The starting design is a nanobody that sits against a helix of its target, Darcynin 1, with CDR3 reaching across to the neighbouring strands. These structures and binding effects are all model predictions, so experiments might show something different.

Target sequence: MYMVMLGYSISPQWLALPRTERQRLKAAHLAPLIEKYADRVRARFFDAEAFYTRFSDFALFETDDLTAYYHLVEELRDTPLVGQGYLTFKDVVLGIEDGHEHFERTLAA

Starting nanobody: QLQLVESGGGLVQAGGSMRLSCAASRNISDDAVGWHRQAPGKQRELVAKILDDRITYADSVKGRFTISRDNTKNTVYLQMNSLKVEDTAVYYCAARGPFEVDDYWGQGTQVTVSS

In silico complex, binder last:
Amino acid sequence: MYMVMLGYSISPQWLALPRTERQRLKAAHLAPLIEKYADRVRARFFDAEAFYTRFSDFALFETDDLTAYYHLVEELRDTPLVGQGYLTFKDVVLGIEDGHEHFERTLAA
Amino acid sequence: QLQLVESGGGLVQAGGSMRLSCAASRNISDDAVGWHRQAPGKQRELVAKILDDRITYADSVKGRFTISRDNTKNTVYLQMNSLKVEDTAVYYCAARGPFEVDDYWGQGTQVTVSS
């Protein structure tokens, strides 16, 4: 199991949009991509709420298929959400679930 | 570190064809590789992007431009057909790996379409 954290910033232009327009854009561009890859990638979204200096929000992607993650994120970059600057990617961190524990179990065997 | 070198630009008459090449300093078969262009006074825009078998085109070039890849030469191509004056721009190659936030960019190659 892989976990990828994608940190990103929300632009003032996004925040100035009416709530209904923000929901329309997410429904048109984000929700279909999440559903398209749902059999291979589980995505969860979190507000950082200005608790971090590098990005305002992040997403977690759980997957056993890193290629599916990569295709999802590259399709997301092709949408107006990223292409028009509403979202800007800031950081990516890859982790392996229980990698340290698995390694120790292997040594004990 | 990745170096990208564009070539193949020049002067062409409207309705003509041209092929751009982007040579990479390493294997880029697993990278998202794209062509962008910037006309004078305009923002840089995505023209075409390839990742594995997934290809994306800007609406303004669909049916006229074709992106392709030759992994044995670490090279990505942009075949431009039915060229229009509004295609005049500096064309840039860009590449990005799966866990990179930013692109590596080439220096660009000028394409000028005359009427």
């Amino acid at each position: 199991m892989y976990m990828v954290m994608l940190g990103y910033s929300i632009s003032p232009q996004w925040l100035a949009l009416p709530r209904t327009e923000r929901q329309r854009l997410k429904a048109a561009h984000l929700a279909p991509l999440i559903e398209k890859y749902a059999d291979r990638v589980r995505a969860r979204f979190f507000d950082a709420e200005a608790f971090y200096t590098r990005f305002s929000d992040f997403a977690l992607f759980e997957t056993d298929d890193l290629t599916a993650y990569y295709h999802l994120v590259e399709e997301l970059r092709d949408t107006p959400l990223v292409g028009q600057g509403y979202l800007t990617f800031k950081d990516v961190v890859l982790g392996i679930e229980d990698g340290h524990e698995h390694f120790e179990r292997t040594l004990a065997a | 570190q990745l170096q990208l070198v564009e070539s193949g630009g020049g002067l062409v008459q409207a309705g003509g064809s041209m092929r751009l090449s982007c040579a990479a300093s390493r294997n880029i078969s697993d990278d998202a590789v794209g062509w962008h262009r910037q006309a004078p006074g305009k923002q840089r825009e995505l023209v075409a992007k390839i990742l594995d078998d997934r290809i994306t085109y800007a609406d303004s070039v669909k049916g006229r431009f074709t992106i392709s890849r030759d992994n044995t030469k670490n090279t990505v191509y942009l075949q431009m057909n039915s060229l229009k004056v509004e295609d005049t721009a500096v064309y840039y190659c860009a590449a990005r790996g799966p866990f990179e936030v930013d692109d590596y960019w080439g220096q660009g190659t000028q394409v000028t379409v005359s009427s």

Numbering runs sequentially along each chain, not by an antibody scheme. The binder's A32, L51 and P98 gather around target Y70, while binder D52 hydrogen-bonds to target H71. The binder's K49, R54 and R96 form salt bridges with an acidic patch made of target E74, E75 and D78. Binder F99 rests among the hydrophobic target residues L66, Y69, V92 and L94, and binder V101 lies along target F89, K90 and D91.

## G97V in CDR3

Would the G97V variant bind more weakly than the starting design, or more strongly? Far more weakly, the model predicts. Binder G97 only grazes target Y70, yet with valine there the nanobody cannot be placed reliably. The loop may need glycine's small size or backbone freedom.

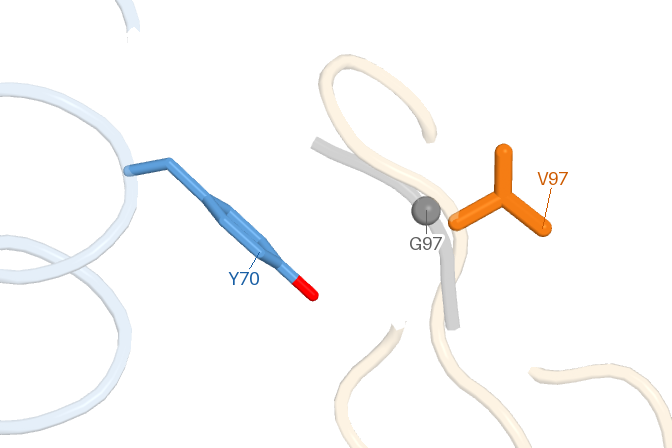
G97V beside target Y70, with the old residue in gray, the new one in orange and the target in blue. In every panel, a dashed line is a polar contact in that particular model; the text goes by what most predictions agree on, which may be fewer bonds.

## R96L in CDR3

Is R96L positive, negative or null for affinity? Strongly negative, by prediction. Binder R96 forms a salt bridge with target E74, leans against R77 and makes a backbone hydrogen bond to Y70. The leucine variant has no dependable binding position, plausibly because a hydrocarbon cannot pair with the glutamate.

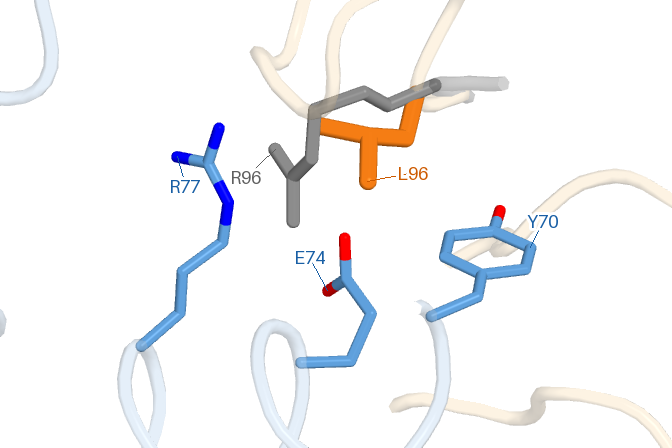
R96L laid onto the earlier pose, with target Y70, E74 and R77.

## R54I in CDR2

Would you expect R54I to help this binder engage the target? No, predicted engagement is about the same. Isoleucine gives up arginine's salt bridges to target E75 and D78 but lies against H71 and E75, while binder T56 gains contact with target D78. The new packing may offset the lost charge pairs. The starting design remains the current lead.

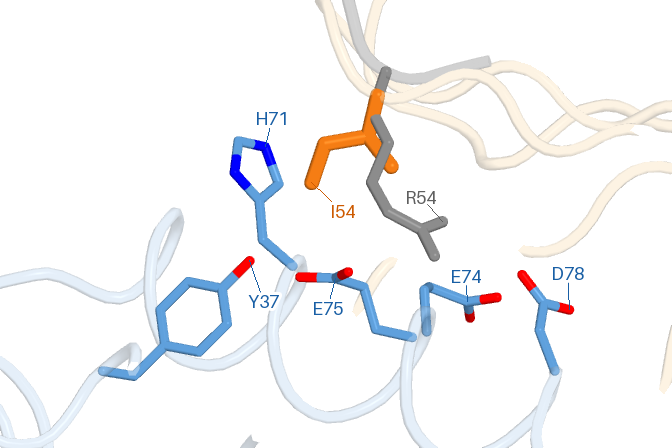
R54I with target Y37, H71, E74, E75 and D78.

## R54Y in CDR2

Does the R54Y variant bind less well than the current lead? No, it is predicted to bind better. In place of the salt bridges, tyrosine rests against target E75 and D78 and hydrogen-bonds to D78. Binder E100 also gains a backbone hydrogen bond to target R77. A ring with a polar tip seems to suit this spot, and the variant becomes the current lead.

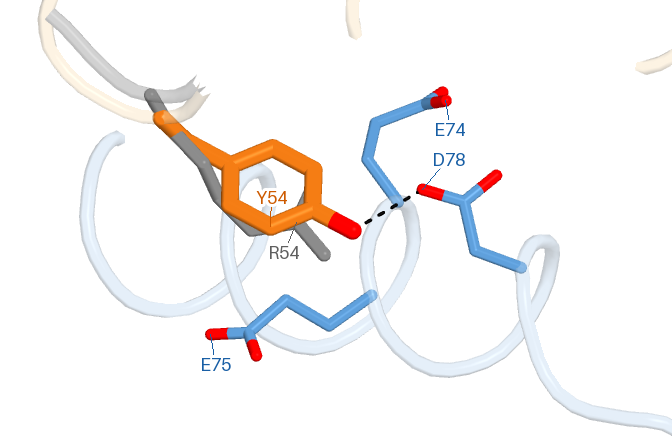
R54Y with target E74, E75 and D78.

## D31L in CDR1

Does D31L favour or disfavour binding? It favours binding in the model, and is carried forward. Aspartate and leucine both only brush target Y70, so the contacts do not explain the gain. Removing a negative charge from a binder that faces an acidic helix is one possible reason.

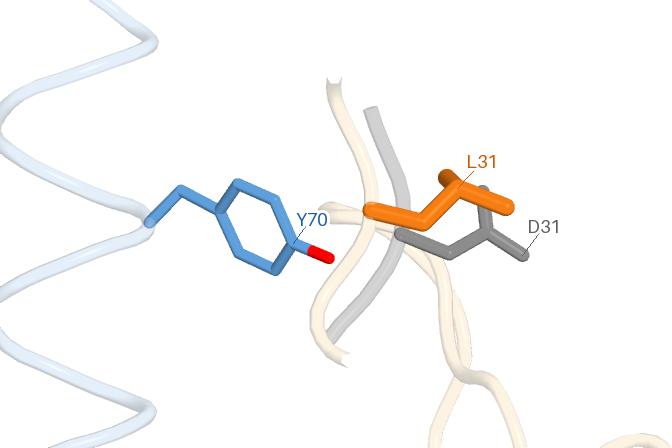
D31L with target Y70.

## D103P in CDR3

Is it true that D103P would impair recognition of the target? No, recognition is predicted to improve. Neither residue keeps a steady contact with the target, but binder K49 and T56 now nestle against target D78. Proline restricts the backbone and may help indirectly by steadying CDR3. The current lead now carries R54Y+D31L+D103P.

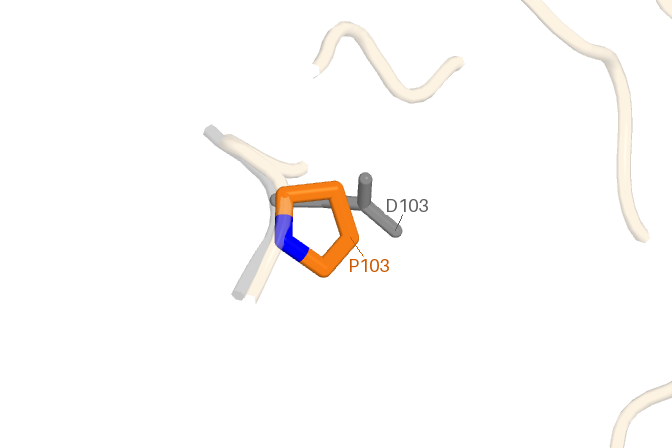
D103P, with no target residue near enough to draw.

## L51Q in CDR2

Would the L51Q variant bind more weakly than the current lead, or more strongly? Far more weakly, by prediction. Binder L51 fits against target Y70, H71 and E74, whereas glutamine leaves no convincing complex. A polar amide is probably costly to bury beside those rings.

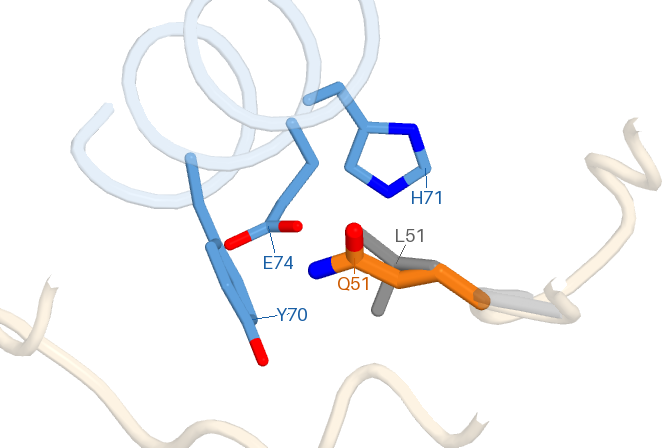
L51Q laid onto the earlier pose, with target Y70, H71 and E74.

## L51I in CDR2

How would you rate L51I for affinity: positive, negative or null? Negative, the model suggests. Isoleucine meets target Y70, H71 and E74 as leucine does, but binder K49 loses its close fit against target D78. Branching nearer the backbone may disturb the fit, so shape appears to matter as well as hydrophobicity.

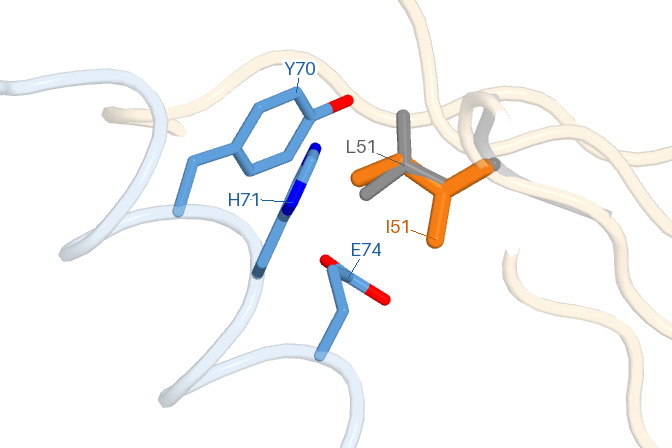
L51I with target Y70, H71 and E74.

## R96G in CDR3

Should R96G help the binder engage the target? No, it is expected to hinder engagement severely. Glycine removes the side chain that reaches target E74 and R77, and no reliable arrangement emerges. As with leucine, the missing salt bridge is a likely cause.

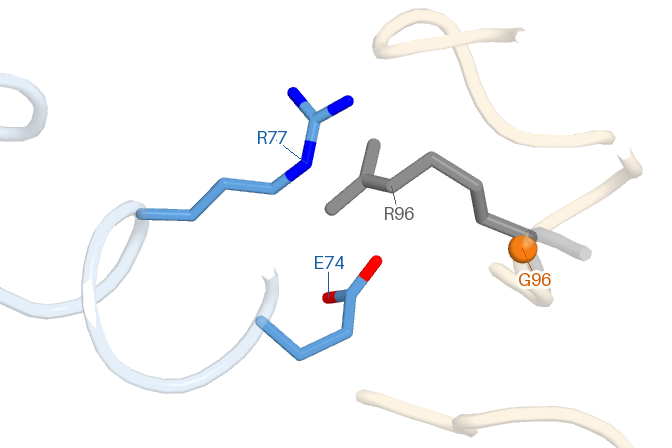
R96G laid onto the earlier pose, with target E74 and R77.

## K49H in CDR2

Does the K49H variant bind less well than the current lead? Yes, far less well in the model. Binder K49 forms salt bridges with target E74 and D78 and hydrogen-bonds to the backbone of E74. With histidine, the nanobody's placement becomes uncertain. Shorter and mostly neutral, histidine probably cannot serve both acids.

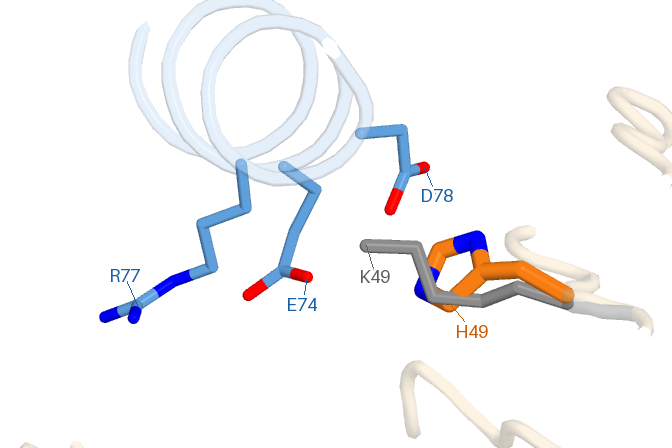
K49H laid onto the earlier pose, with target E74, R77 and D78.

## Y54W in CDR2

Is binding favoured or disfavoured by Y54W? It is predicted to be disfavoured. Tryptophan still lies against target E75 but lacks tyrosine's hydrogen bond to D78, and binder K49 no longer fits closely against that aspartate. This suggests that tyrosine's hydroxyl offers something a larger ring does not.

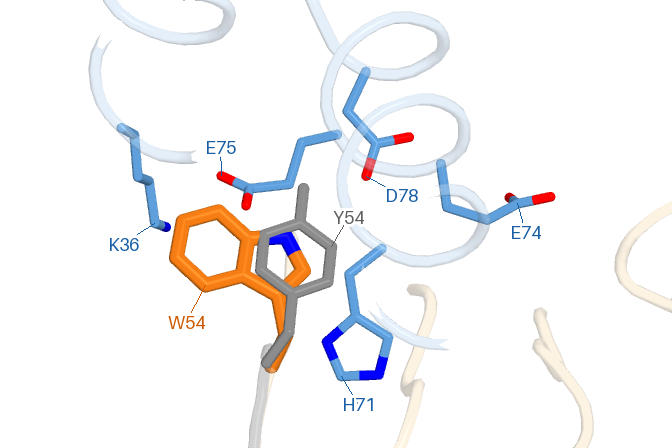
Y54W with target K36, H71, E74, E75 and D78.

## F99S in CDR3

F99S would impair recognition of the target: true or not? True, according to the model. Binder F99 spans target L66, Y69, V92 and L94, while serine only just reaches V92. Leaving this hydrophobic patch uncovered probably accounts for the loss.

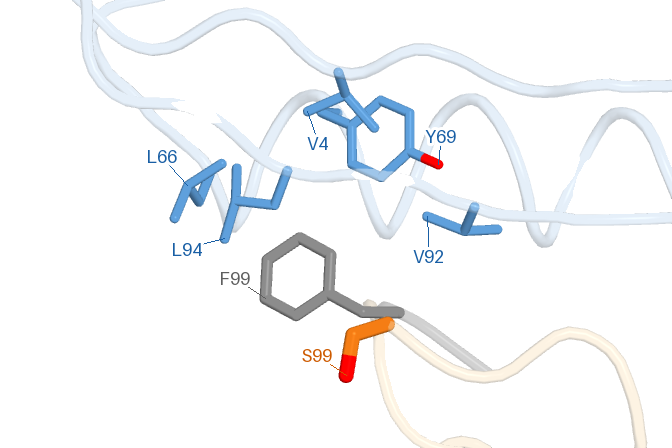
F99S with target V4, L66, Y69, V92 and L94.

## R96N in CDR3

Would R96N make binding weaker or stronger than in the current lead? Much weaker, by prediction. Asparagine keeps the backbone hydrogen bond to target Y70, but trades the salt bridge with E74 for a hydrogen bond and loses contact with R77. Target R77 gains a backbone hydrogen bond from binder V101, but also has the like charge of binder K49 nearby. A neutral polar group apparently cannot replace arginine's charge and reach.

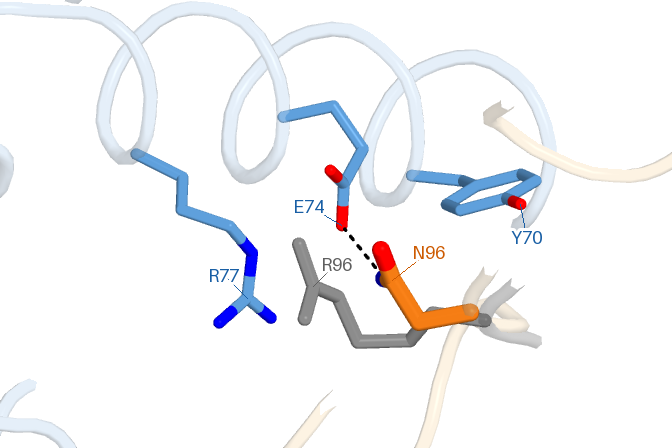
R96N with target Y70, E74 and R77.

## A32S in CDR1

Is A32S positive, negative or null for affinity? Most likely null, as computed. Serine keeps alanine's contacts with target Y70 and E74 and adds a hydrogen bond to E74, while binder K49 loses its snug contact with target D78. These changes may cancel, and the current lead keeps alanine.

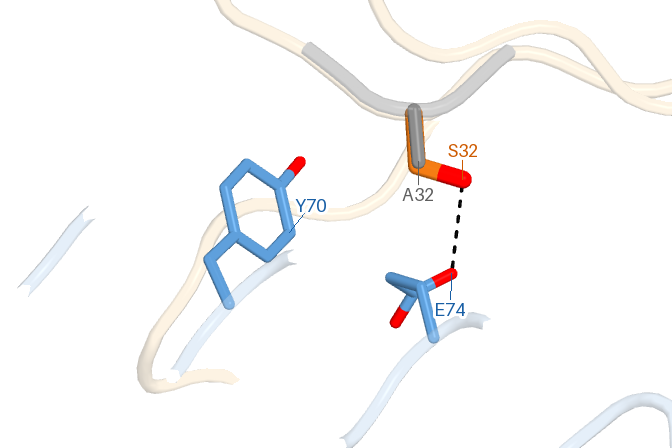
A32S with target Y70 and E74.

## D30S in CDR1

Would you expect D30S to help engagement? No, modelled engagement seems unaffected, and the mutation is not kept. Both residues make only glancing contact with target Y70. Removing a negative charge from CDR1 therefore does not appear to be helpful in itself.

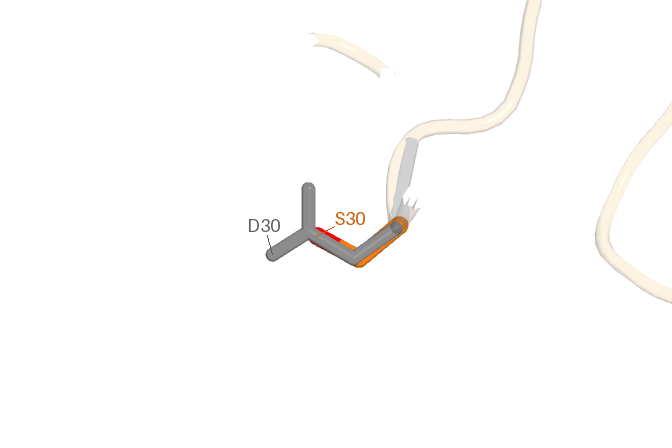
D30S, with no target residue near enough to draw.

## G97D in CDR3

Does the G97D variant bind less well than the current lead? Yes, predicted binding is far poorer. Glycine merely skims target Y70, but the aspartate variant finds no trustworthy position. With both a charged and a hydrophobic replacement faring badly, tight space or backbone geometry is the likelier constraint.

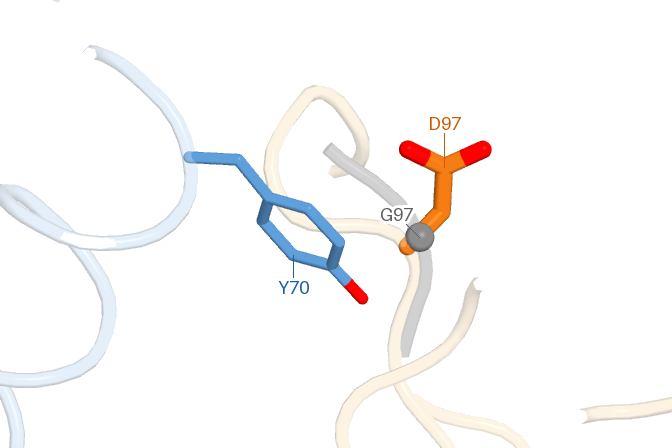
G97D laid onto the earlier pose, with target Y70.

## E100L in CDR3

Does E100L favour or disfavour binding? It strongly disfavours binding in the model. Binder E100 makes a backbone hydrogen bond to target R77, whereas with leucine the nanobody shifts and the new side chain meets target K26. Leucine could make the same backbone bond, so that contact alone does not explain the shift.

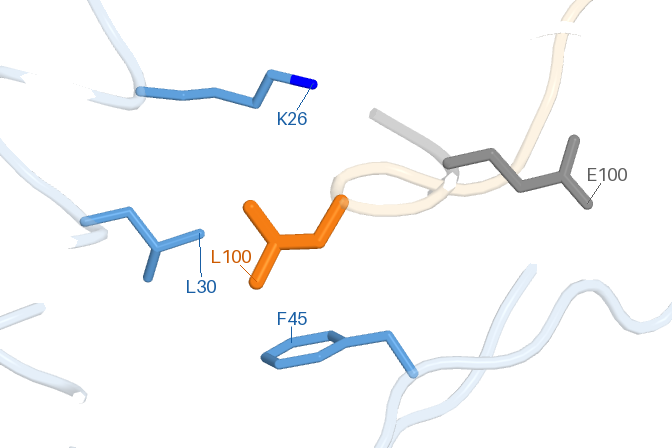
E100L with the old binder laid onto the new pose, showing target K26, L30 and F45.

## P98G in CDR3

Is it true that P98G would impair recognition? Yes, and the predicted loss is large. Binder P98 sits against target Y70, and with glycine the model cannot settle on a complex. The mutation removes both a packing surface and a backbone restraint, and either could matter.

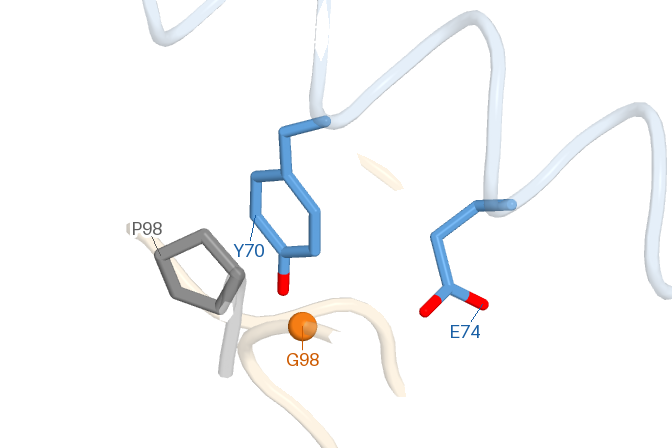
P98G laid onto the earlier pose, with target Y70 and E74.

## What Darcynin 1 wants from a binder

The best design overall is D31L+R54Y+D103P. It is predicted to bind far better than the starting nanobody, with moderate confidence in the modelled interface.

Final nanobody: QLQLVESGGGLVQAGGSMRLSCAASRNISDLAVGWHRQAPGKQRELVAKILDDYITYADSVKGRFTISRDNTKNTVYLQMNSLKVEDTAVYYCAARGPFEVDPYWGQGTQVTVSS

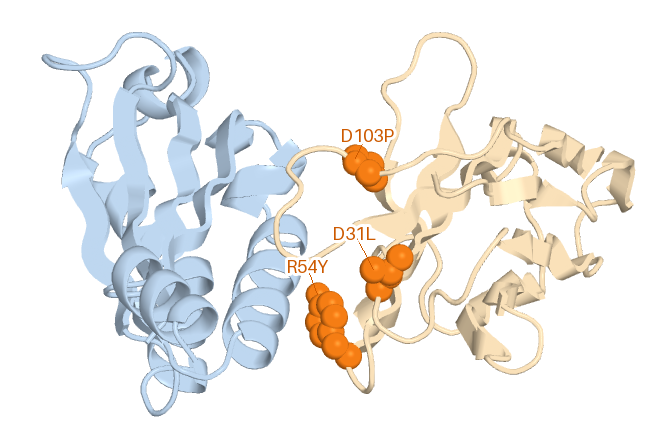
The whole final complex, with the target pale blue, the binder pale orange and the side chains of D31L+R54Y+D103P as orange spheres.

The predictions favour long, positive side chains at binder positions 49 and 96, where both pair with target E74 and the lysine also pairs with D78. At binder position 54, tyrosine, which both packs and hydrogen-bonds, does better than arginine, isoleucine or tryptophan. Around target Y70 the predictions favour binder L51 and P98, with alanine or serine at 32, and over the target's hydrophobic patch they favour the ring of binder F99. Leucine at binder position 31 and proline at 103 help despite little or no direct contact.

The changes to avoid in the binder, on these predictions, are shorter, neutral residues at 49 or 96, a polar or beta-branched residue at 51, a small polar one at 99 and leucine at 100. The binder's G97 and P98, which probably shape CDR3 against the target, are best left in place.